Substitutions in an antibody Fv designed against a Bacteroidota copper chaperone

The target was a copper chaperone from Bacteroidota, whose residues are cited without a chain label: MKKLIGLMALILFPFLGSAKADMDTLVFKVSGNCEMCKERIEDALDVKGVKTADWNQKTKMITVVYDKSKITEDKIHELITKAGYETSKKAADQDAYKELPGCCQYDQTQHKPKKSEAKP

The starting binder had VH and VL chains, each numbered sequentially: VH: QVQLQQSGAELVKPGASVKLSCKASGYTDDDPWIQWVKQRPGQGLEWIGEINLISGNTNYNQKFKGKATLTVDTSSSTAYMQLSSLTSEDSAVYYCANLSWPMNYWGQGTTLTVSS VL: DVVMTQTPLSLPVSLGDQASISCRSSQSVVLANGRSYIHWYLQKPGQSPKLLIYKTSNRFSGVPDRFSGSGSGTDFTLKISRVEAEDLGVYFCSQIYRVPITFGGGTKLEIK

The two are predicted to dock like this:
């Protein structure tokens, strides 16, 4: 029952400092259900300026590592929402959402009325 | 290991209706969707629509609205497809499936023959 | 709807040959990064289709490495490096990017 001990000996290479990108990390909620959602959300962020994107299916949280000189937080949210997925800051594009397969339509996996906004 | 068990072959007259079944076992609550696919002999595959085994929610290919009606018995995890106003164009093998990944499952298919 | 067009319709081969099957989509099925949601299936006589390749190039569990998928934009290819007898049957491409899910018309791989 040992969780991965993320003791990150994050060894910065100070001799590479002049080449280091202006990296930052975002953590925020993205609505989604299944492994196909994970791949679609992460694929939407596989663009210039984003180093990694890891959406957790259980927690609904995404961790995004990105280069602030190449892409903005607003653009990161926009890319996800244009793929049909609601974020903590921004509603999903409803035309994109409606074209998703059923397992990716996170509002339809519950016994609730259809909504114009994604559910957190 | 998901298993999809479909009902047996059907021979019906034009104008009638038929109800095909698909019993699911071993699926997870993460992806409880069943898709229906039509295959006419020697032809490609057509997606008819899908149903959620827990909620009963459906999505239809617009081409099959009015032809196909998807329902579910949640207590038995059995999906149903009713095909109405049958014509010879409805003669086909009908599959139930889950078309996602990493789990991709197909039932064995049900042959429907519409013959006068 | 996204129309999937496969070529060839029939592909006669000898065992041990290399085989290549093309699939073209009528609309983009890719994200901005070029990733695409194209699946490849094999259907043997009397059987249900079985998934071989998902998301253009990923082999499904248990699929031999002689199968490979590639492509970008609207043009996609399935390759079989050395055809074996168990590879014979009908191959379908499919897009699962948007509903309705659509399939190519099929390519029959058969012995010369």
């Amino acid at each position: 029952m040992k969780k991965l001990i993320g003791l990150m000996a994050l060894i910065l290479f100070p001799f590479l400092g002049s080449a280091k990108a202006d990296m930052d990390t975002l953590v925020f909620k993205v609505s989604g259900n299944c492994e196909m959602c994970k791949e679609r959300i992460e694929d939407a962020l596989d663009v210039k300026g984003v180093k990694t994107a890891d959406w957790n299916q259980k927690t609904k949280m995404i961790t995004v590592v990105y280069d602030k000189s190449k892409i903005t937080e607003d653009k990161i949210h926009e890319l996800i929402t244009k793929a049909g997925y609601e974020t903590s800051k921004k509603a999903a594009d409803q035309d994109a959402y409606k074209e998703l397969p059923g397992c990716c339509q996170y509002d339809q996996t519950q016994h609730k009325p259809k909504k114009s906004e994604a559910k957190p | 290991q998901v298993q999809l068990q479909q009902s047996g072959a059907e021979l019906v007259k034009p104008g009638a209706s038929v109800k095909l079944s698909c019993k699911a076992s071993g699926y997870t609550d993460d992806d409880p969707w069943i898709q229906w696919v039509k295959q006419r002999p020697g032809q490609g595959l057509e997606w008819i629509g899908e149903i959620n085994l827990i909620s009963g929610n459906t999505n239809y290919n617009q081409k099959f609205k009015g032809k196909a009606t998807l329902t579910v018995d949640t207590s038995s995890s059995t999906a149903y497809m009713q095909l109405s106003s049958l014509t010879s164009e409805d003669s086909a093998v009908y599959y139930c499936a889950n078309l996602s990944w990493p789990m991709n499952y197909w039932g064995q298919g049900t042959t429907l023959t519409v013959s006068s | 709807d996204v129309v999937m067009t496969q070529t060839p319709l029939s592909l006669p081969v000898s065992l041990g040959d290399q085989a290549s099957i093309s699939c073209r989509s009528s609309q983009s099925v890719v994200l901005a990064n070029g990733r695409s949601y194209i699946h490849w299936y094999l259907q043997k006589p009397g059987q249900s289709p079985k998934l071989l390749i998902y998301k253009t190039s990923n082999r499904f569990s248990g699929v031999p490495d002689r199968f490979s998928g590639s492509g970008s934009g609207t043009d996609f290819t399935l390759k079989i490096s050395r055809v074996e007898a168990e590879d014979l049957g009908v191959y379908f491409c499919s897009q699962i990017y948007r509903v309705p899910i659509t399939f190519g018309g099929g390519t029959k791989l058969e012995i010369k």

Every structure and binding outcome described here was predicted by computation, and none was measured.

1. The first variant combined VH S55N with VL Y37F and R98K. In the starting template, VH Ser55 grazed the target's Gln108 and Gln110, VL Tyr37 lay against Arg40 and hydrogen-bonded to Asp43, and VL Arg98 formed a salt bridge with Glu99. The variant was predicted to engage the target about as strongly as the template, which was kept. VH Asn55 gained a hydrogen bond to the Gln108 backbone, perhaps offsetting the one VL Phe37 lost, while VL Lys98 preserved the bridge.

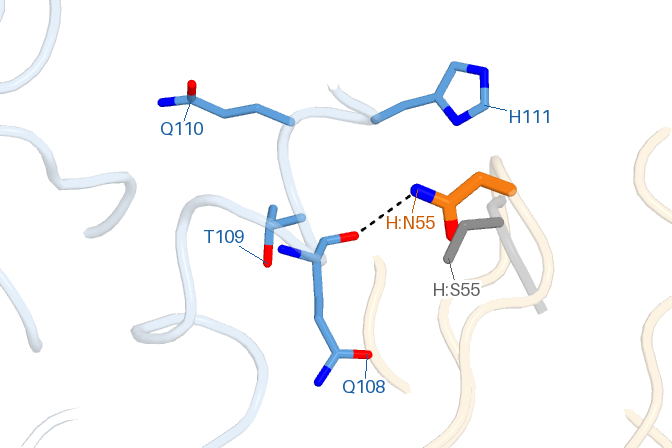
VH S55N beside Gln108 and Gln110, with the old side chain gray, the new one orange and target residues blue. The close-ups each come from a single predicted structure, whose polar contacts are dashed; the description keeps to bonds found in a majority of the models.

2. VH D31F and I54E accompanied VL Y97R. VH Asp31 and VH Ile54 had brushed Cys103 and His111, respectively, and the VL Tyr97 backbone had bonded to Arg40. Predicted affinity was compromised, and the template stood. No reliable complex emerged, so repulsion between VL Arg97 and Arg40 remained conjecture.

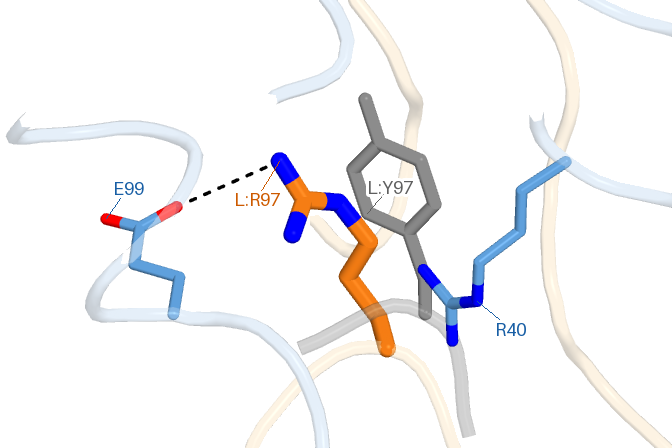
VL Y97R with Arg40 and Glu99.

3. VH D31T, E50M and S55G replaced, respectively, a marginal contact with Cys103, a hydrogen bond to the Gly102 backbone, and marginal contacts with Gln108 and Gln110. The modelled binder was neither appreciably tighter nor looser, and the template was retained. In a shifted pose, VH Thr31 met Asn33, VH Met50 rested on Gly102 and Gln105, and VH Gly55 bonded backbone to backbone with Gln108. Losses elsewhere, including the bond from VH Trp101 to Glu39, may have cancelled these gains.

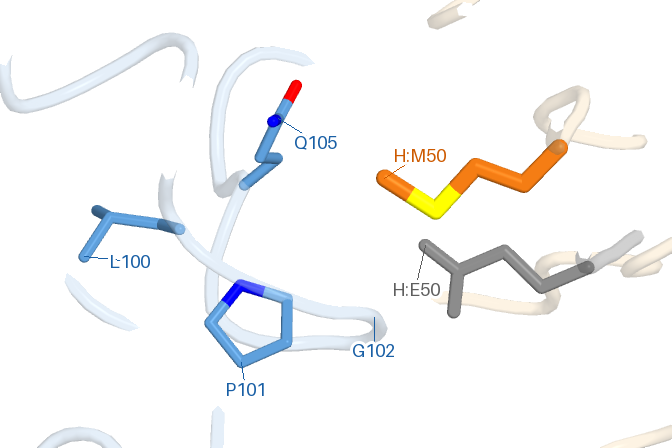
VH E50M with Gly102 and Gln105.

4. VH I54W and S55F enlarged residues that skirted Gln108, Gln110 and His111, while VL R98G replaced the partner of Glu99. Computed affinity decreased, and the variant was discarded. It could not be placed reliably, although crowding and removal of the salt bridge were plausible causes.

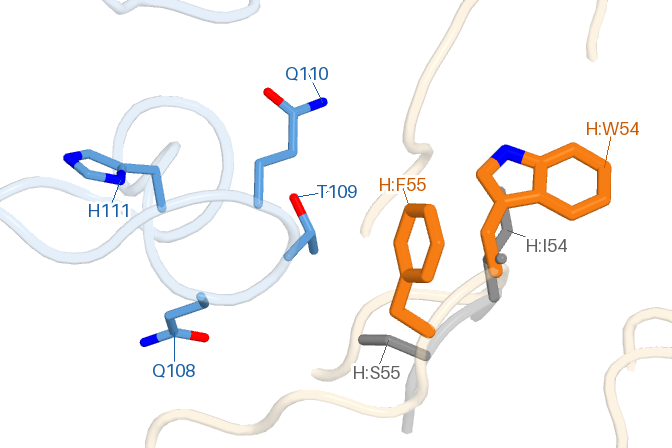
VH I54W and S55F near Gln108, Gln110 and His111.

5. VL R98K and V99I altered two residues that held Glu99, the first by a salt bridge and the second by packing and a backbone hydrogen bond. The predicted consequence for complex formation was a gain, and this variant became the template. Both holds persisted, and VL Ile99 also reached Leu100. Its extra carbon probably improved nonpolar packing, although neither substitution was tested alone.

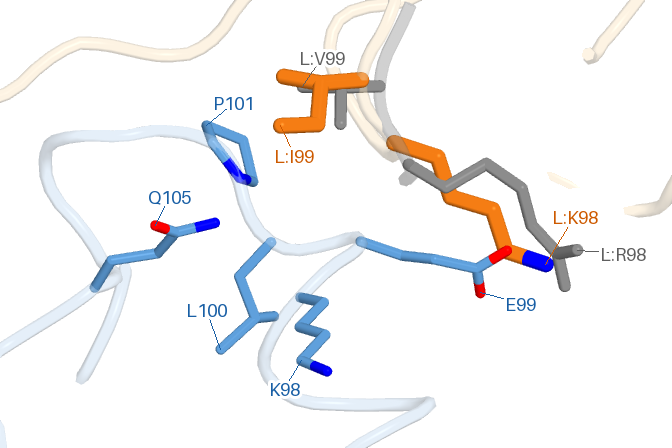
VL R98K and V99I with Glu99, Leu100 and Pro101.

6. VH W101Y was combined with VL A32G and Y97L. VH Trp101 had rested on Met36, the VL Ala32 backbone had bonded to Asp43, and VL Tyr97 had held Arg40 by packing and a backbone bond. The variant showed a large gain in predicted affinity and became the template. VH Tyr101 lay against Glu39 and hydrogen-bonded to it, VL Gly32 made only glancing contacts, and VL Leu97 kept the backbone bond. VL Asn33 also gained a backbone bond with Asp46, and VL Ile99 reached Pro101. A hydroxyl suited to the Glu39 carboxylate and a more pliable CDR-L1 loop may both have contributed.

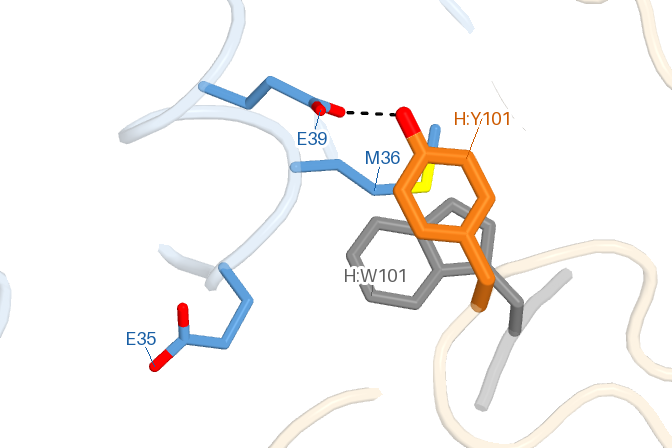
VH W101Y with Glu35, Met36 and Glu39.

7. VH N57S shortened a residue bonded to the Gln108 backbone, and VL G32A restored a methyl group where glycine skimmed Asp43, Ala44, Asp46 and Val47. The variant was predicted to engage the target far less strongly than the template and was dropped. VH Ser57 preserved its contacts, whereas VL Ala32 pressed on Ala44 and VL Asn33 lost its packing against Asp46. This suggested that the methyl displaced CDR-L1.

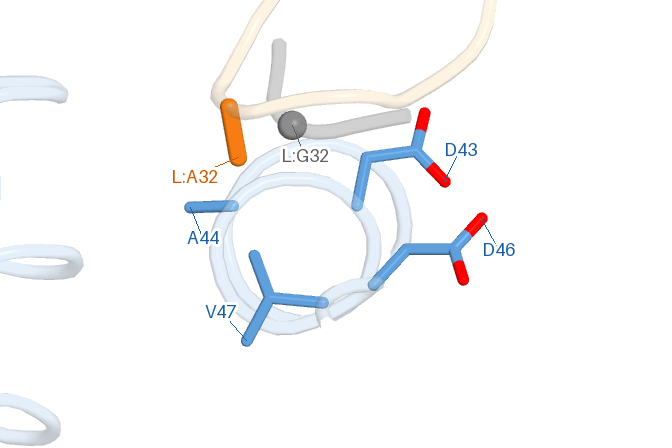
VL G32A with Asp43, Ala44 and Asp46.

8. VH W33F came with VL Y37W and L97I. VH Trp33 had covered Gly102, Cys103 and Gln108 and bonded to the Gly102 backbone; VL Tyr37 had engaged Arg40 and Asp43, and VL Leu97 had bonded to Arg40. Modelled affinity was reduced, leaving the template in place. The VL residues kept their bonds, and VL Trp37 added packing, but VH Phe33 lost the Gly102 bond and the Gln108 contact. Its smaller ring, lacking a hydrogen-bond donor, may have been responsible.

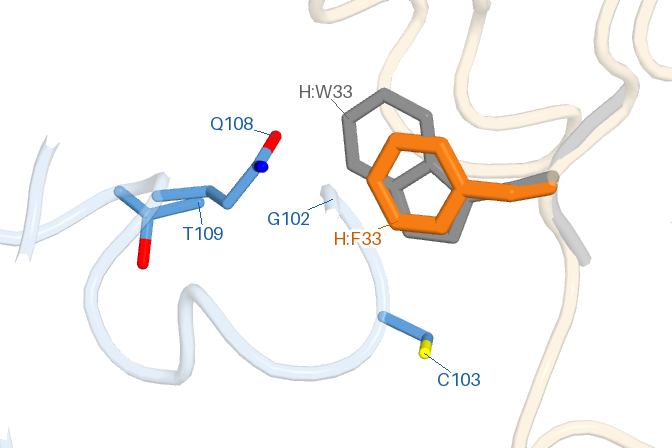
VH W33F with Gly102, Cys103 and Gln108.

9. VH N52D was joined by VL L31F and G34L. VH Asn52 had grazed Gln108 and Thr109, VL Leu31 had lain against Arg40 and Asp43, and the VL Gly34 backbone had bonded to Asp46. The predictions indicated a looser binder, which was not adopted. VH Asp52 remained peripheral, VL Phe31 exchanged Arg40 for Ala83, and VL Leu34 made no stable contact, suggesting that CDR-L1 accommodated this bulk poorly.

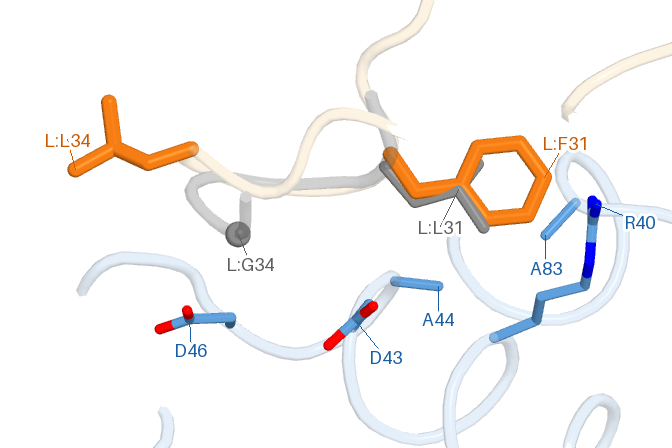
VL L31F and G34L with Arg40, Asp43, Asp46 and Ala83.

10. VH D30G and N59T and VL G34R changed residues that, respectively, brushed Cys34, bonded to Gln108 and bonded to Asp46. Expected affinity fell, and the template was kept. VL Arg34 formed a salt bridge with Asp46, but VH Gly30 had no steady partner, VH Thr59 lost its bond, and other VH contacts with Gly102 and Gln108 disappeared. These losses apparently outweighed the new charge pairing.

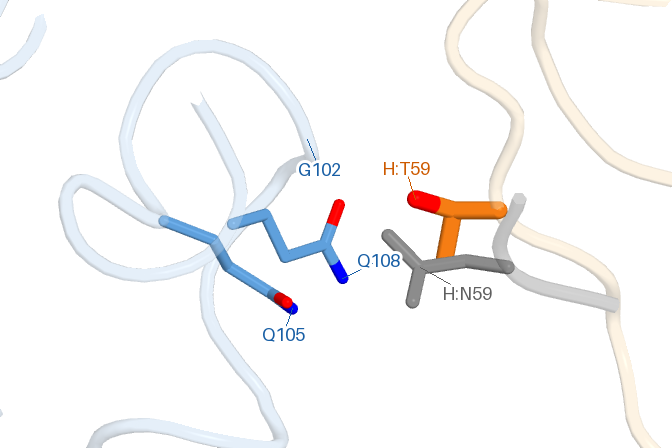
VH N59T with Gly102, Gln105 and Gln108.

11. VH S100Y was introduced with VL Y37L and K98H. VH Ser100 had skirted Met36 and Cys103, VL Tyr37 had held Arg40 and Asp43, and VL Lys98 had paired with Glu99. The computed effect on binding was a large loss, and the variant was discarded. No dependable pose was available to explain it, although leucine lacks the tyrosine hydroxyl and histidine is usually uncharged.

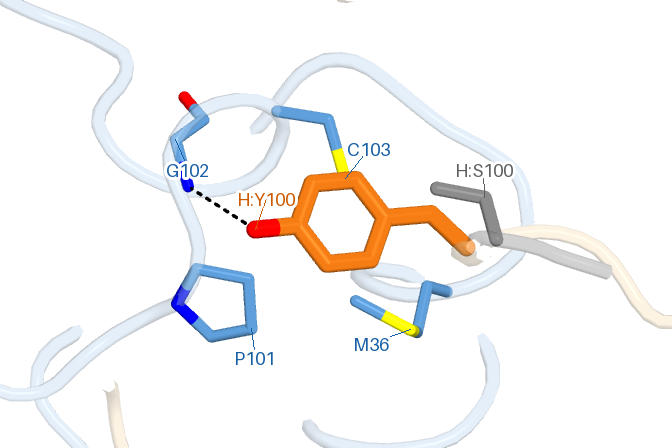
VH S100Y with Met36, Pro101 and Cys103.

12. VH Y101L replaced a hydrogen-bond partner of Glu39, VL L31F a residue lying on Arg40 and Asp43, and VL L97Q one whose backbone bonded to Arg40. The variant showed a large loss in predicted affinity and was set aside. VL Gln97 kept its bond, but VH Leu101 disengaged, VL Phe31 again traded Arg40 for Ala83, and VL Asn33 lost a backbone bond with Asp46. Weakening at both Glu39 and Asp46 was a likely cause.

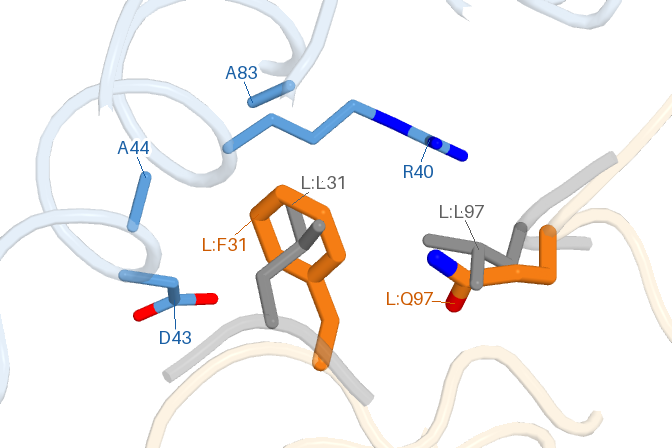
VL L31F and L97Q with Arg40, Asp43 and Ala83.

13. VH S55D and N57K replaced two residues bonded to the Gln108 backbone, and VL G34S one bonded to Asp46. The variant was predicted to engage the target more strongly than the template, and succeeded it. VH Asp55 had no stable contact, VH Lys57 only grazed Asp107, and VL Ser34 settled against Asp43. With the Gln108 bonds gone, the contacts did not readily explain the gain.

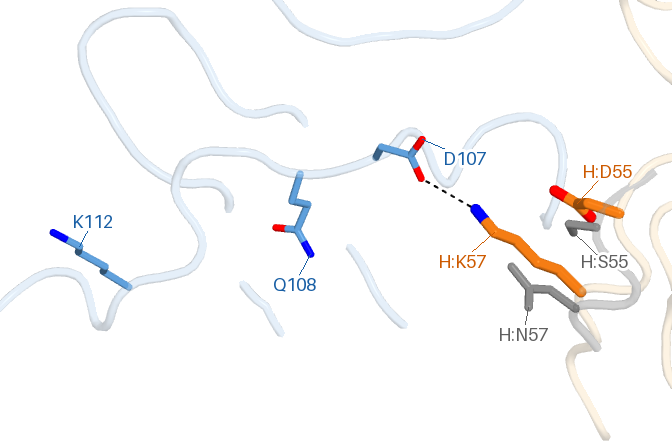
VH S55D and N57K with Asp107, Gln108 and Lys112.

14. VL G32D, I96M and K98R changed the glycine near Asp43 and Asp46, a residue bonded through its backbone to Arg40, and the partner of Glu99. Predicted affinity was severely compromised, and the template stood. VL Met96 added packing against Met36 and Pro101 and VL Arg98 kept the bridge, but VL Asn33 lost its hydrogen bonds to Asp46. VL Asp32, placing a carboxylate near two others, plausibly disturbed the loop.

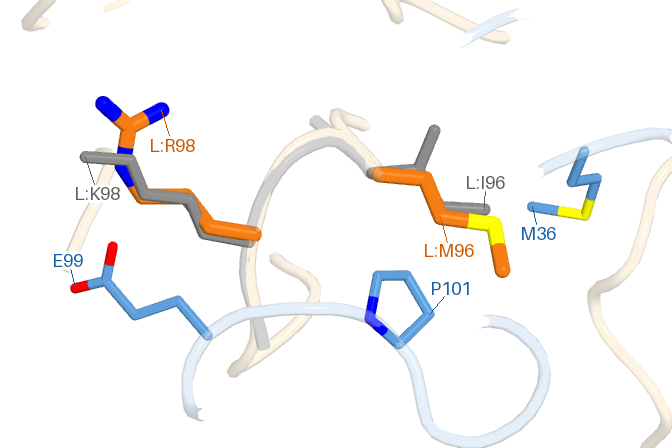
VL I96M and K98R with Met36, Glu99 and Pro101.

15. VH S100G and VL L97F altered residues that, respectively, brushed Met36 and made a backbone bond to Arg40. Modelled binding was about as tight as before, so the template was retained. VH Gly100 stayed marginal, and VL Phe97 kept the bond while adding packing against Arg40. The backbone seemed to matter more there than the side chain.

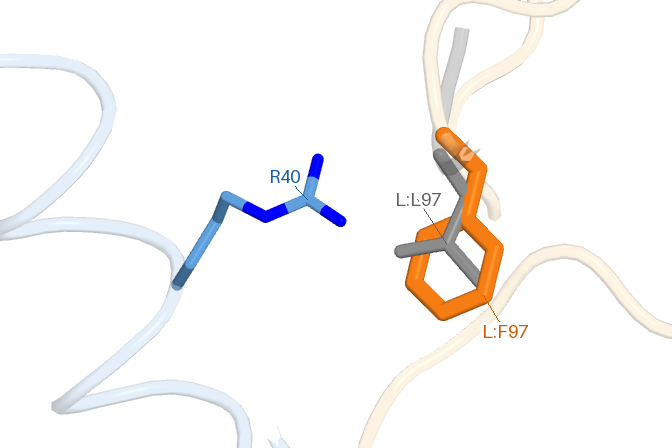
VL L97F with Arg40.

16. VL S34G and I99K replaced a serine resting on Asp43 and an isoleucine lying against Glu99, Leu100 and Pro101. Computed affinity decreased sharply, and neither substitution was kept. VL Gly34 only grazed Asp46, while VL Lys99 retained its packing and added bonds to the target backbone at Lys98 and Leu100. The lost Asp43 contact or the cost of partly burying a charge may have outweighed those bonds.

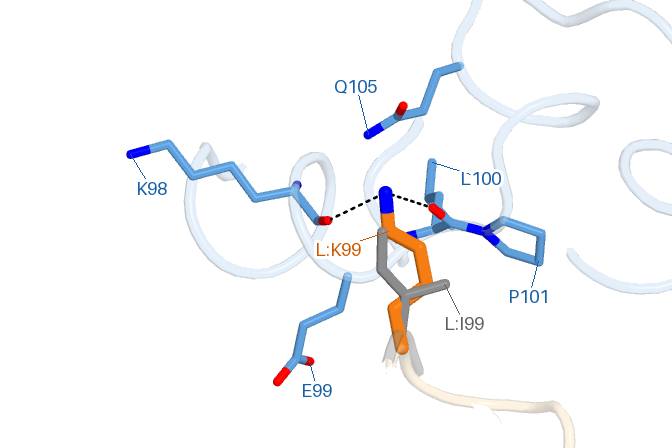
VL I99K with the target's Lys98, Glu99, Leu100 and Pro101.

The best design was variant 13, predicted to bind far more strongly than the starting Fv. It carried VH S55D, N57K and W101Y with VL A32G, G34S, Y97L, R98K and V99I.

Its sequence was: VH: QVQLQQSGAELVKPGASVKLSCKASGYTDDDPWIQWVKQRPGQGLEWIGEINLIDGKTNYNQKFKGKATLTVDTSSSTAYMQLSSLTSEDSAVYYCANLSYPMNYWGQGTTLTVSS VL: DVVMTQTPLSLPVSLGDQASISCRSSQSVVLGNSRSYIHWYLQKPGQSPKLLIYKTSNRFSGVPDRFSGSGSGTDFTLKISRVEAEDLGVYFCSQILKIPITFGGGTKLEIK

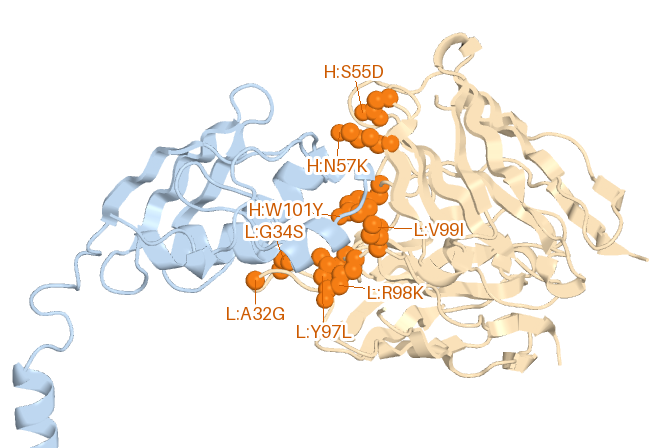
The final complex, with the target pale blue, the binder pale orange and side chains that differ from the start as orange spheres.

Along the target helix bearing Glu39, Arg40 and Asp43, the predictions favored hydrogen-bonding tyrosines at VH 101 and VL 37, a positive charge at VL 55 and leucine at VL 31, with the backbones of VL 96 and 97 holding Arg40. Small residues, glycine at VL 32 and serine at VL 34, flanked VL Asn33 as it bonded to Asp46. From Glu99 to Cys103, the favored arrangement placed a cation at VL 98, a branched nonpolar residue at VL 99 and tryptophan at VH 33, whereas bonds to Gln108 appeared dispensable.

The predictions disfavored variants that enlarged VL 31 or the glycine at VL 32, put long side chains at VL 34, removed the charge at VL 98, added one at VL 99, or stripped the hydrogen-bond donor from VH 33 or VH 101. Because substitutions were always made in combination, each of these preferences remains an inference.